Designing a nanobody against a DUF5063 domain-containing protein

Target, a DUF5063 domain-containing protein from unclassified Bacteroidota: MENEQITQSKNVIDFFALVSEFCIYTNEVGNYSLNHILNFYQRILPMIYIKATFLPELNQEDVFAQTFMSDENFEEIMNEIRKKTNDVDFYYALENTLENEPGMVYSFAYDVALIYRYSKDFLNLFQQNLTTSKLSAIEYAKSTFISNWGKVLLRLQRNIHDNLYRTNLN

Starting nanobody, numbered sequentially along the chain: QVQLVESGGGLVQAGGSLRLSCAASGFTFSLALMAWYRQAPGKEREWVAAIDSSGSSAKYADSVKGRFTISRDNAKNTVYLQMNSLKPEDTAVYYCYVYDFRNYWGQGTQVTVSA

Backbone model:
């Protein structure tokens, strides 16, 4: 498959669109109630996960640019989410399901902000008008999905499910 | 490179207090979720406490709730664990932990609580 065919493939374009929508929503997260936020993420995060599984592994050199959001913008996004989650922001999860390891405590707001940072870095690279930059973005998204944010997304999704569908929680 | 250096451990009698410190470098400390874990000989490492990036919210394991307090000083890049009313079962190596996308551990500091 030629490089331009890879960058224009349905799965890559779908991943780009979902990640774009996630970032737009998250940038305005302060405008929404917690219930609205949980419902939106419950739907969009699994779709992002599915499309990430279809991204090709291109074995390109990591051309990871500095394109991270400023530390101030990361903190702003995290704090806006934390205002919504308030006293339910910390949650317990396993880091690794394949080993007998103890559970760990995570922050919902931090984890969303982390995925947001990975997403913005992908978008910044992918939206450059160069096929090589788009390939680097795909490799970045896939490699970091495998090594980090894929598992972050899954623990977030479980926490979202428990918050939306919990029973006998009076 | 990420570095976490724990200090303040030692030998203390049951009912006593200790304050642990963790000096951090090599990452943006003010954005990081920080935690303390502990490991007793022959046991698995277990979570003790966690604190958000601003220091405004903290969570504790049931076994230490009401006795331990986690805090942080973002100006000094340091996280603390105030341990009061210590019990022999608190005897362990205590580890500082930073949550970022790479998840790093400190080297640990020994706390020994004698009966």
């Amino acid at each position: 498959m030629e490089n331009e065919q890879i960058t224009q493939s349905k799965n890559v374009i779908d991943f780009f669109a979902l990640v774009s929508e996630f970032c737009i929503y998250t940038n305005e997260v302060g405008n929404y109630s917690l219930n609205h936020i949980l419902n939106f993420y419950q739907r969009i995060l699994p779709m992002i996960y599915i499309k990430a599984t279809f991204l090709p592994e291109l074995n390109q050199e990591d051309v990871f640019a500095q394109t991270f959001m400023s530390d101030e913008n990361f903190e702003e996004i995290m704090n806006e989410i934390r205002k919504k989650t308030n006293d339910v922001d910390f949650y317990y999860a396993l880091e690794n399901t394949l080993e007998n390891e103890p559970g760990m405590v995570y922050s919902f707001a931090y984890d969303v902000a982390l995925i947001y940072r990975y997403s913005k870095d992908f978008l910044n690279l992918f939206q450059q008008n160069l096929t090589t930059s788009k390939l680097s973005a795909i490799e970045y998204a896939k490699s970091t999905f495998i090594s980090n944010w894929g598992k972050v997304l899954l623990r977030l999704q479980r926490n979202i499910h428990d918050n939306l569908y919990r029973t006998n929680l009076n | 490179q990420v570095q976490l250096v724990e200090s303040g451990g030692g030998l203390v009698q049951a009912g006593g207090s200790l304050r642990l410190s963790c000096a951090a470098s090599g990452f943006t400390f003010s954005l990081a979720l920080m935690a303390w874990y502990r490991q007793a000989p022959g046991k698995e490492r277990e979570w003790v406490a966690a604190i958000d990036s601003s220091g405004s919210s903290a969570k504790y394991a049931d076994s230490v709730k009401g006795r331990f307090t986690i805090s942080r000083d973002n100006a000094k890049n340091t996280v603390y664990l105030q341990m009061n009313s210590l019990k022999p079962e608190d005897t362990a190596v205590y580890y500082c932990y930073v949550y970022d996308f790479r998840n790093y551990w400190g080297q640990g500091t020994q706390v020994t609580v004698s009966a």

All structures and binding changes here are a computer model's predictions, not experimental observations.

1. L33Y, in CDR1, is expected to hurt. It swaps an aliphatic side chain for a larger aromatic one, but neither the variant nor its parent, the starting design, can be placed reliably on the target, so contacts offer no explanation. Leu33 stays.

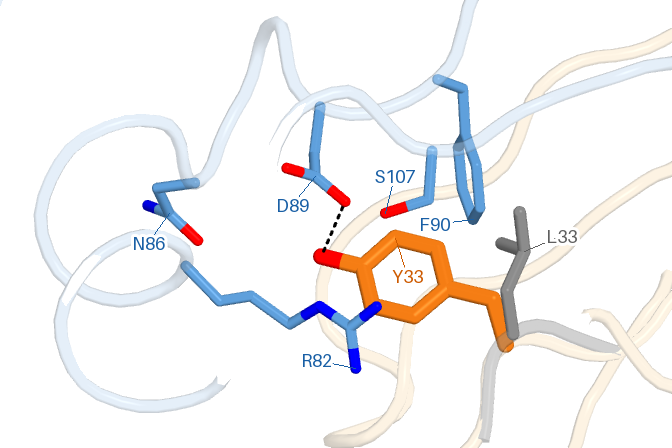
L33Y near target Arg82, Phe90 and Ser107, with the old binder laid onto the new pose, the old side chain gray, the new one orange and target residues blue. Only one of the repeated predictions is pictured each time, with dashes for its possible hydrogen bonds; the discussion ignores those that don't recur across predictions.

2. L33Y/D52N is also expected to hurt. This repeats the tyrosine and removes a negative charge from CDR2. The binding mode remains uncertain, leaving no structural reason to give, and both substitutions are dropped.

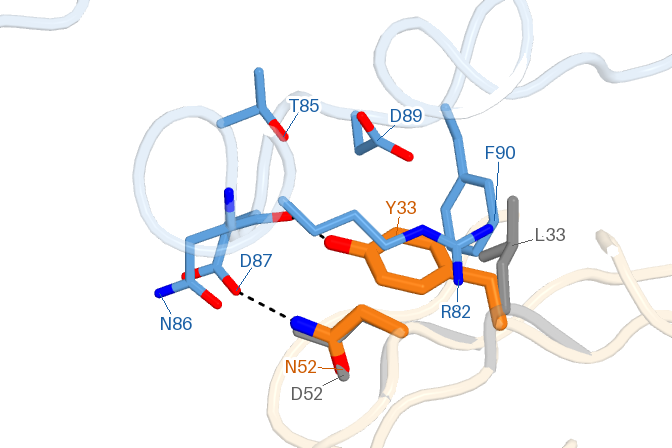
L33Y/D52N near target Arg82, Asp89 and Phe90, with the old binder laid onto the new pose.

3. Y97F, in CDR3, is expected to hurt as well. The ring loses only its hydroxyl, but without a trustworthy complex there is no telling what that group does. The parent is unchanged.

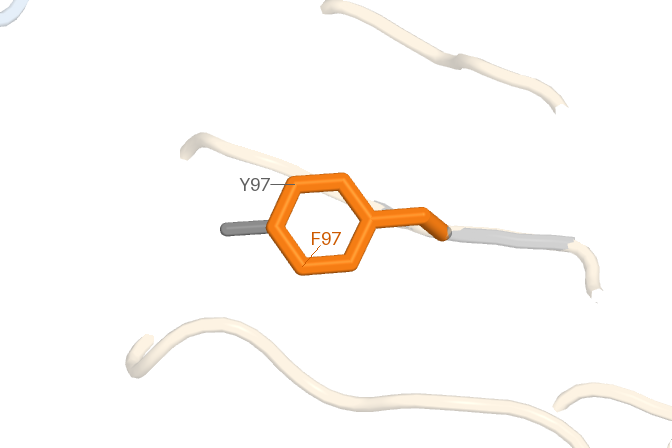
Y97F, with the old binder laid onto the new pose and no target residue near enough to draw.

4. F101R, in CDR3, is expected to help greatly. The nanobody now settles into a well-defined position, where Arg101 rests against target Leu114 and hydrogen bonds through its backbone to target Tyr110. A long side chain with a polar tip may suit this partly greasy, partly charged spot better than a ring, even though it brings a positive charge close to target Arg117. This variant becomes the parent.

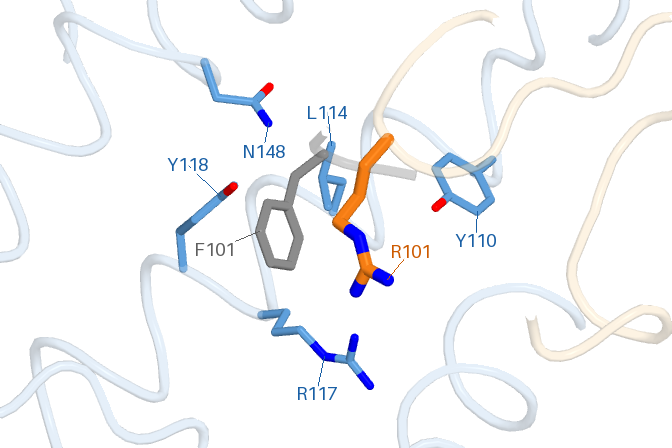
F101R with target Tyr110, Leu114, Arg117 and Tyr118.

5. L31M/S57M is expected to hurt. In CDR1, Met31 meets the same helical target residues as leucine: Asp71, Phe74 and Glu75. In CDR2, Met57 presses against target Asn86 and Phe90, which serine only grazes. Elsewhere, binder Ala50 loses target Phe90 and binder Tyr99 loses target Asp111. The flexible methionines may unsettle their surroundings, but neither can be singled out, and neither is kept.

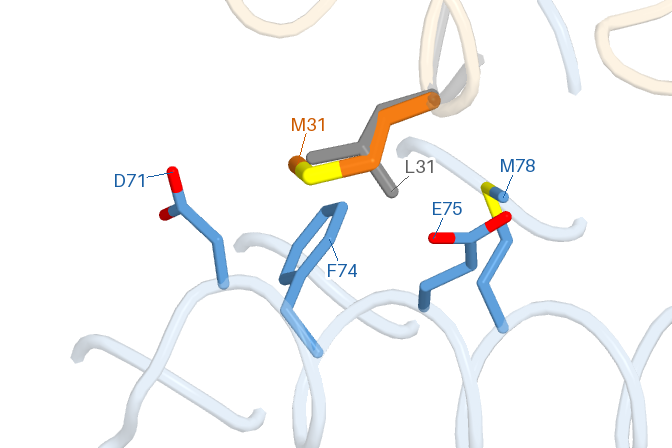
L31M with target Asp71, Phe74, Glu75 and Met78.

6. L33I/D100Q is expected to hurt badly. The parent's Leu33 sits against target strand residues Phe90, Val105, Tyr106 and Ser107, whereas isoleucine, branched nearer the backbone, keeps only Phe90 and Ser107. In CDR3, Asp100 hydrogen bonds to target Tyr110, which the longer glutamine merely brushes. Binder Ser53 also loses its hydrogen bond to target Arg82. Shape plausibly matters at both positions, and the parent stands.

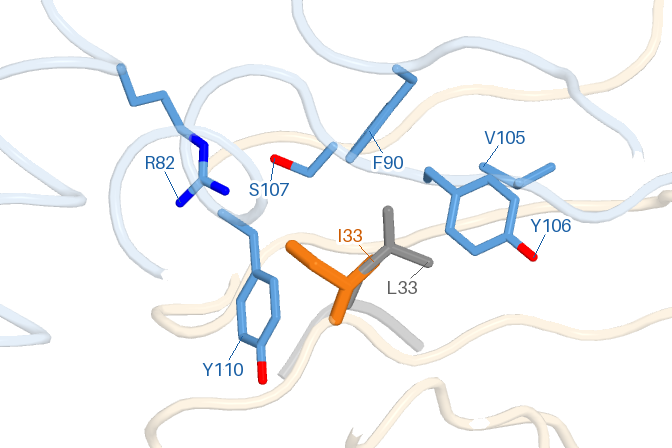
L33I with target Phe90, Val105, Tyr106 and Ser107.

7. D52Y/Y97V is expected to hurt. Asp52 only skims target Arg82 and Phe90, while Tyr52 lies against both and hydrogen bonds to target Asp89 and Ser107. However, Val97 gives up the tyrosine's packing and hydrogen bond with the backbone of target Val105, and framework Tyr37 loses its bond to the backbone of target Gly103. Losing this hold on the strand edge probably outweighs the CDR2 gains, although the pair is not separated. Both are discarded.

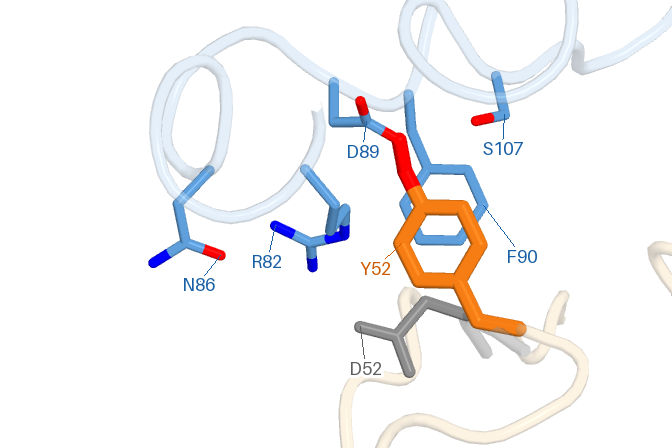
D52Y with target Arg82, Asp89, Phe90 and Ser107.

8. S57T is expected to make no real difference. Threonine's extra methyl turns a glancing contact with target Phe90 into a firmer one, apparently too little to matter. The parent keeps serine.

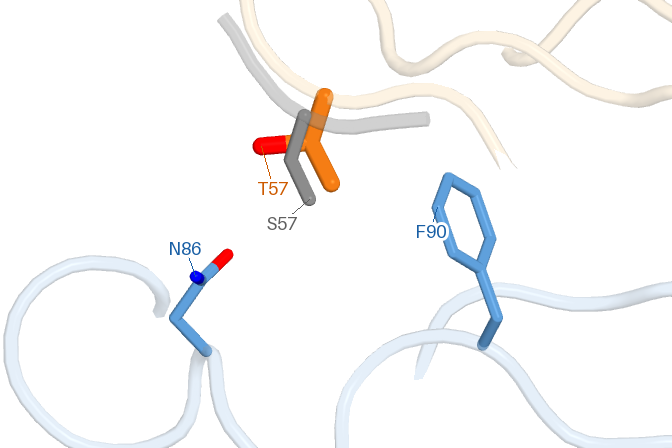
S57T with target Asn86 and Phe90.

9. With R101S/N103R, both in CDR3, the change is expected to hurt severely. The model can no longer place the nanobody with confidence. In the parent, Arg101 covers target Leu114 and Asn103 hydrogen bonds to target Glu95 and Tyr106. Serine may be too short for the first role, or arginine too bulky for the second. Neither goes forward.

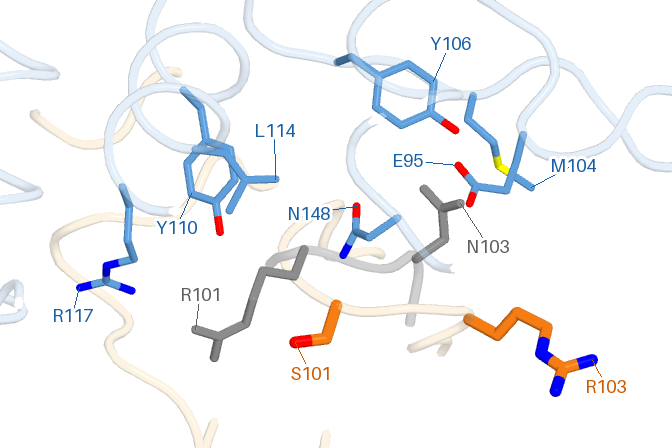
R101S/N103R near target Glu95, Tyr106 and Leu114, with the variant laid onto the parent's pose.

10. D100N/R101E is expected to help. Asn100, nearly the same shape as aspartate, preserves the hydrogen bond to target Tyr110. Glu101 retains arginine's backbone bond to that tyrosine and its contact with target Leu114, while adding a salt bridge to target Arg117 and a hydrogen bond to target Tyr118. Replacing repulsion with attraction is a likely reason, though the substitutions are only tested together. Despite binder Tyr99 losing target Asp111, this is the new parent.

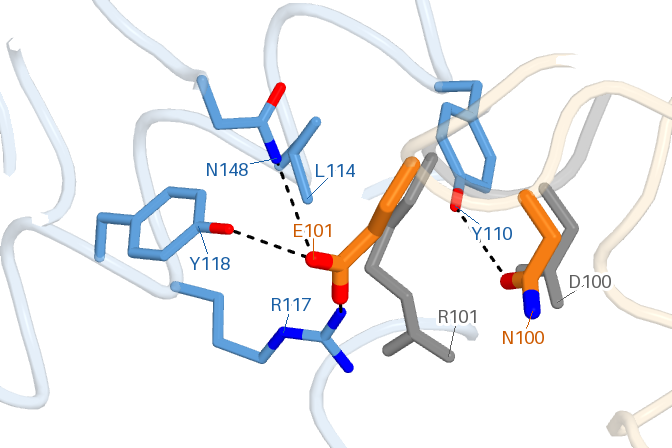
D100N/R101E with target Tyr110, Leu114, Arg117 and Tyr118.

11. L31V is expected to leave binding about the same. Valine keeps target Phe74 and Glu75 but trades Asp71 for Met78 and Tyr110. Nearby, binder Ser30 gains a hydrogen bond to target Glu75, while binder Glu101 loses its backbone bond to target Tyr110. The shifts seem to cancel, and Leu31 remains.

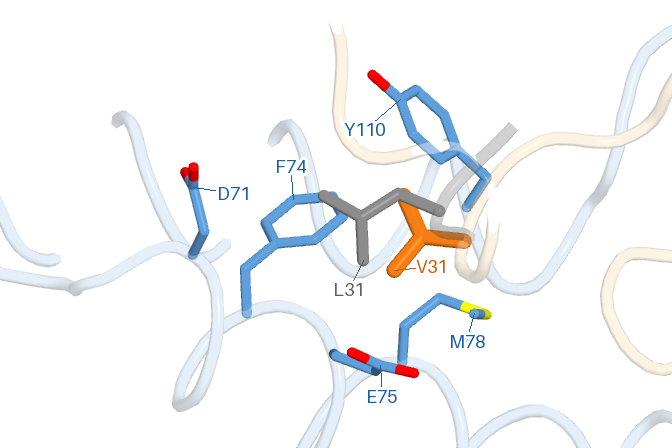
L31V with target Asp71, Phe74, Glu75, Met78 and Tyr110.

12. S30R, in CDR1, is expected to help. Serine hardly reaches target Glu75, but arginine lies along it and forms salt bridges with both Glu72 and Glu75. Binder Tyr99 also regains target Asp111. A long, positive side chain is a natural match for this acidic helix face, and as a lone substitution it earns the credit. Arg30 joins the parent.

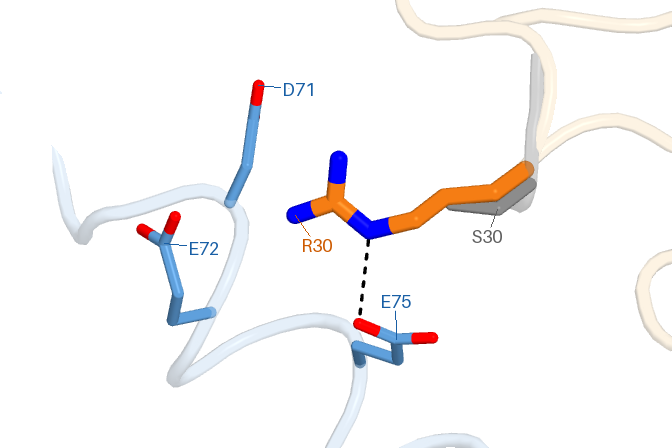
S30R with target Asp71, Glu72 and Glu75.

13. K59Q/R102D is expected to help too. In CDR2, Gln59 keeps lysine's contact with target Phe90 and adds a hydrogen bond to target Tyr92. In CDR3, Arg102 leans on target Asn148, whereas Asp102 has no lasting partner. The glutamine's new bond is the visible gain, but contacts do not show whether the aspartate contributes. Both are carried forward.

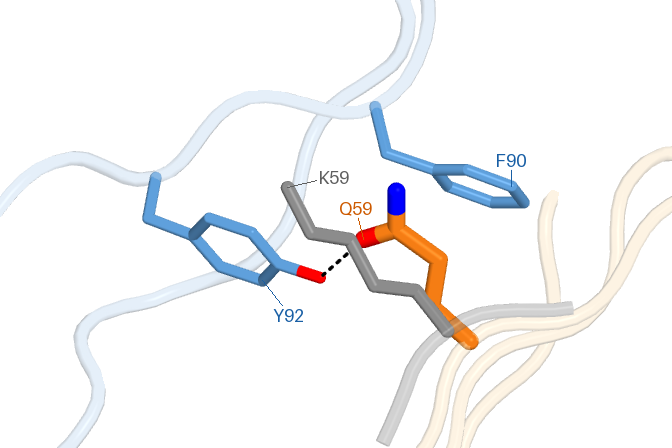
K59Q with target Phe90 and Tyr92.

14. S57T/Y99W is expected to hurt. Thr57, like serine here, makes only faint contact. In CDR3, Tyr99 nestles among target Tyr106, Tyr110 and Asp111, hydrogen bonding to Asp111 and Arg155. Tryptophan adds packing with target Val152 and Arg155 but loses the Arg155 hydrogen bond, and binder Tyr37 and Asn103 lose theirs to target Gly103 and Tyr106, respectively. Since S57T alone is neutral in an earlier parent, the larger ring is the likelier cause. The parent is retained.

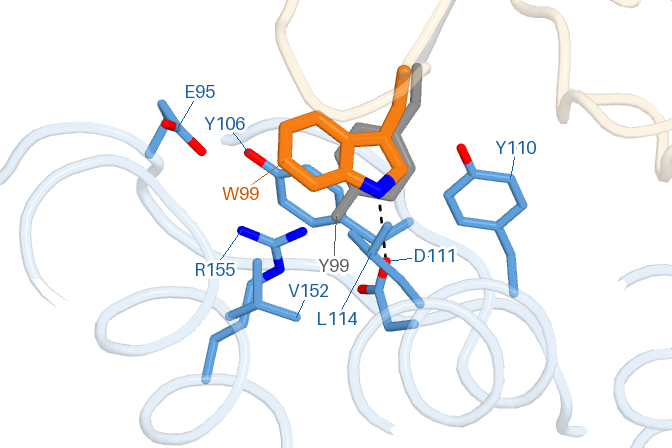
Y99W with target Tyr106, Tyr110, Asp111, Val152 and Arg155.

15. For I51V, in CDR2, no meaningful change is expected. Either side chain just brushes target Phe90, so removing a methyl presumably costs little. Ile51 stays.

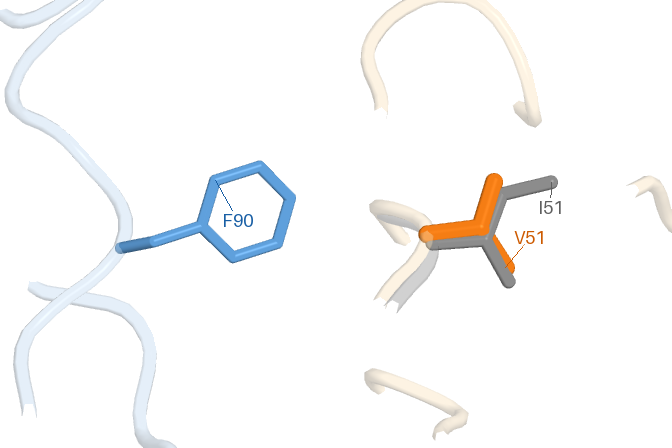
I51V with target Phe90.

16. R30E/Y99N is expected to hurt a great deal. Glu30 forfeits the salt bridges to target Glu72 and Glu75 and makes no stable contact, as fits an acid facing acids. The small Asn99 keeps only target Tyr106, losing Tyr110 and the hydrogen bonds to Asp111 and Arg155. Either loss could be costly, and both substitutions are rejected.

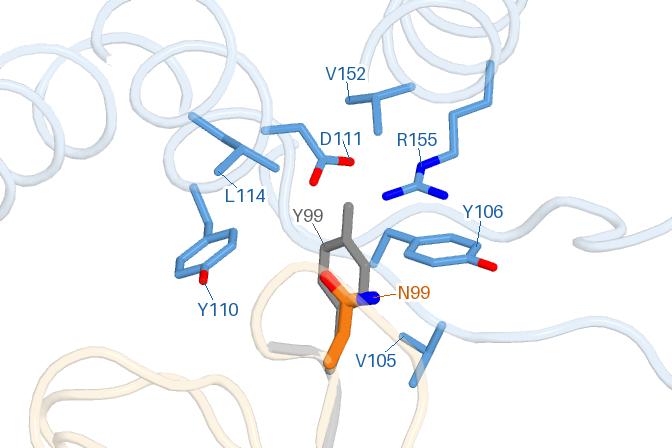
Y99N with target Tyr106, Tyr110, Asp111 and Arg155.

The best design is variant 13, which carries S30R/K59Q/D100N/F101E/R102D and is predicted to bind far better than the start: QVQLVESGGGLVQAGGSLRLSCAASGFTFRLALMAWYRQAPGKEREWVAAIDSSGSSAQYADSVKGRFTISRDNAKNTVYLQMNSLKPEDTAVYYCYVYNEDNYWGQGTQVTVSA

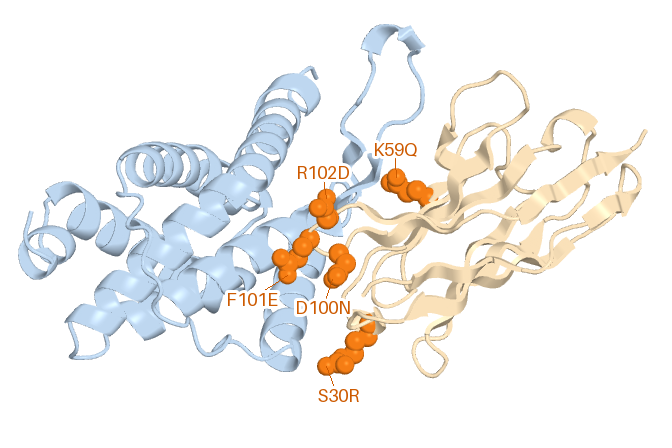
The final complex, with the target pale blue, the nanobody pale orange and side chains that differ from the start as orange spheres.

The predictions favor a binder that grips the target's strands and flanking helices together. On the strands, binder Leu33 and Ala50 supply hydrophobic contact with target Phe90 and Val105, Gln59 hydrogen bonds to target Tyr92, and Tyr37 and Tyr97 offer hydroxyls to the exposed target backbone. On the helices, the model prefers a positive side chain at binder position 30 for target Glu72 and Glu75, with leucine or valine at 31 against target Phe74. Binder Asp52 and Ser53 provide polar partners for target Arg82.

In CDR3, the predictions favor tyrosine at 99 to link target Asp111 and Arg155, and a short polar residue at 100 for target Tyr110. Position 101 suits a long polar side chain over target Leu114, with glutamate in the best design, although there it bonds to target Tyr118 without the earlier Arg117 salt bridge. Conservative swaps at binder positions 51 and 57 matter little. The model disfavors tyrosine at 33 and phenylalanine at 97 or 101. On evidence from paired substitutions only, it also argues against an acid at 30, reshaping Leu33, shrinking Tyr97 or resizing Tyr99.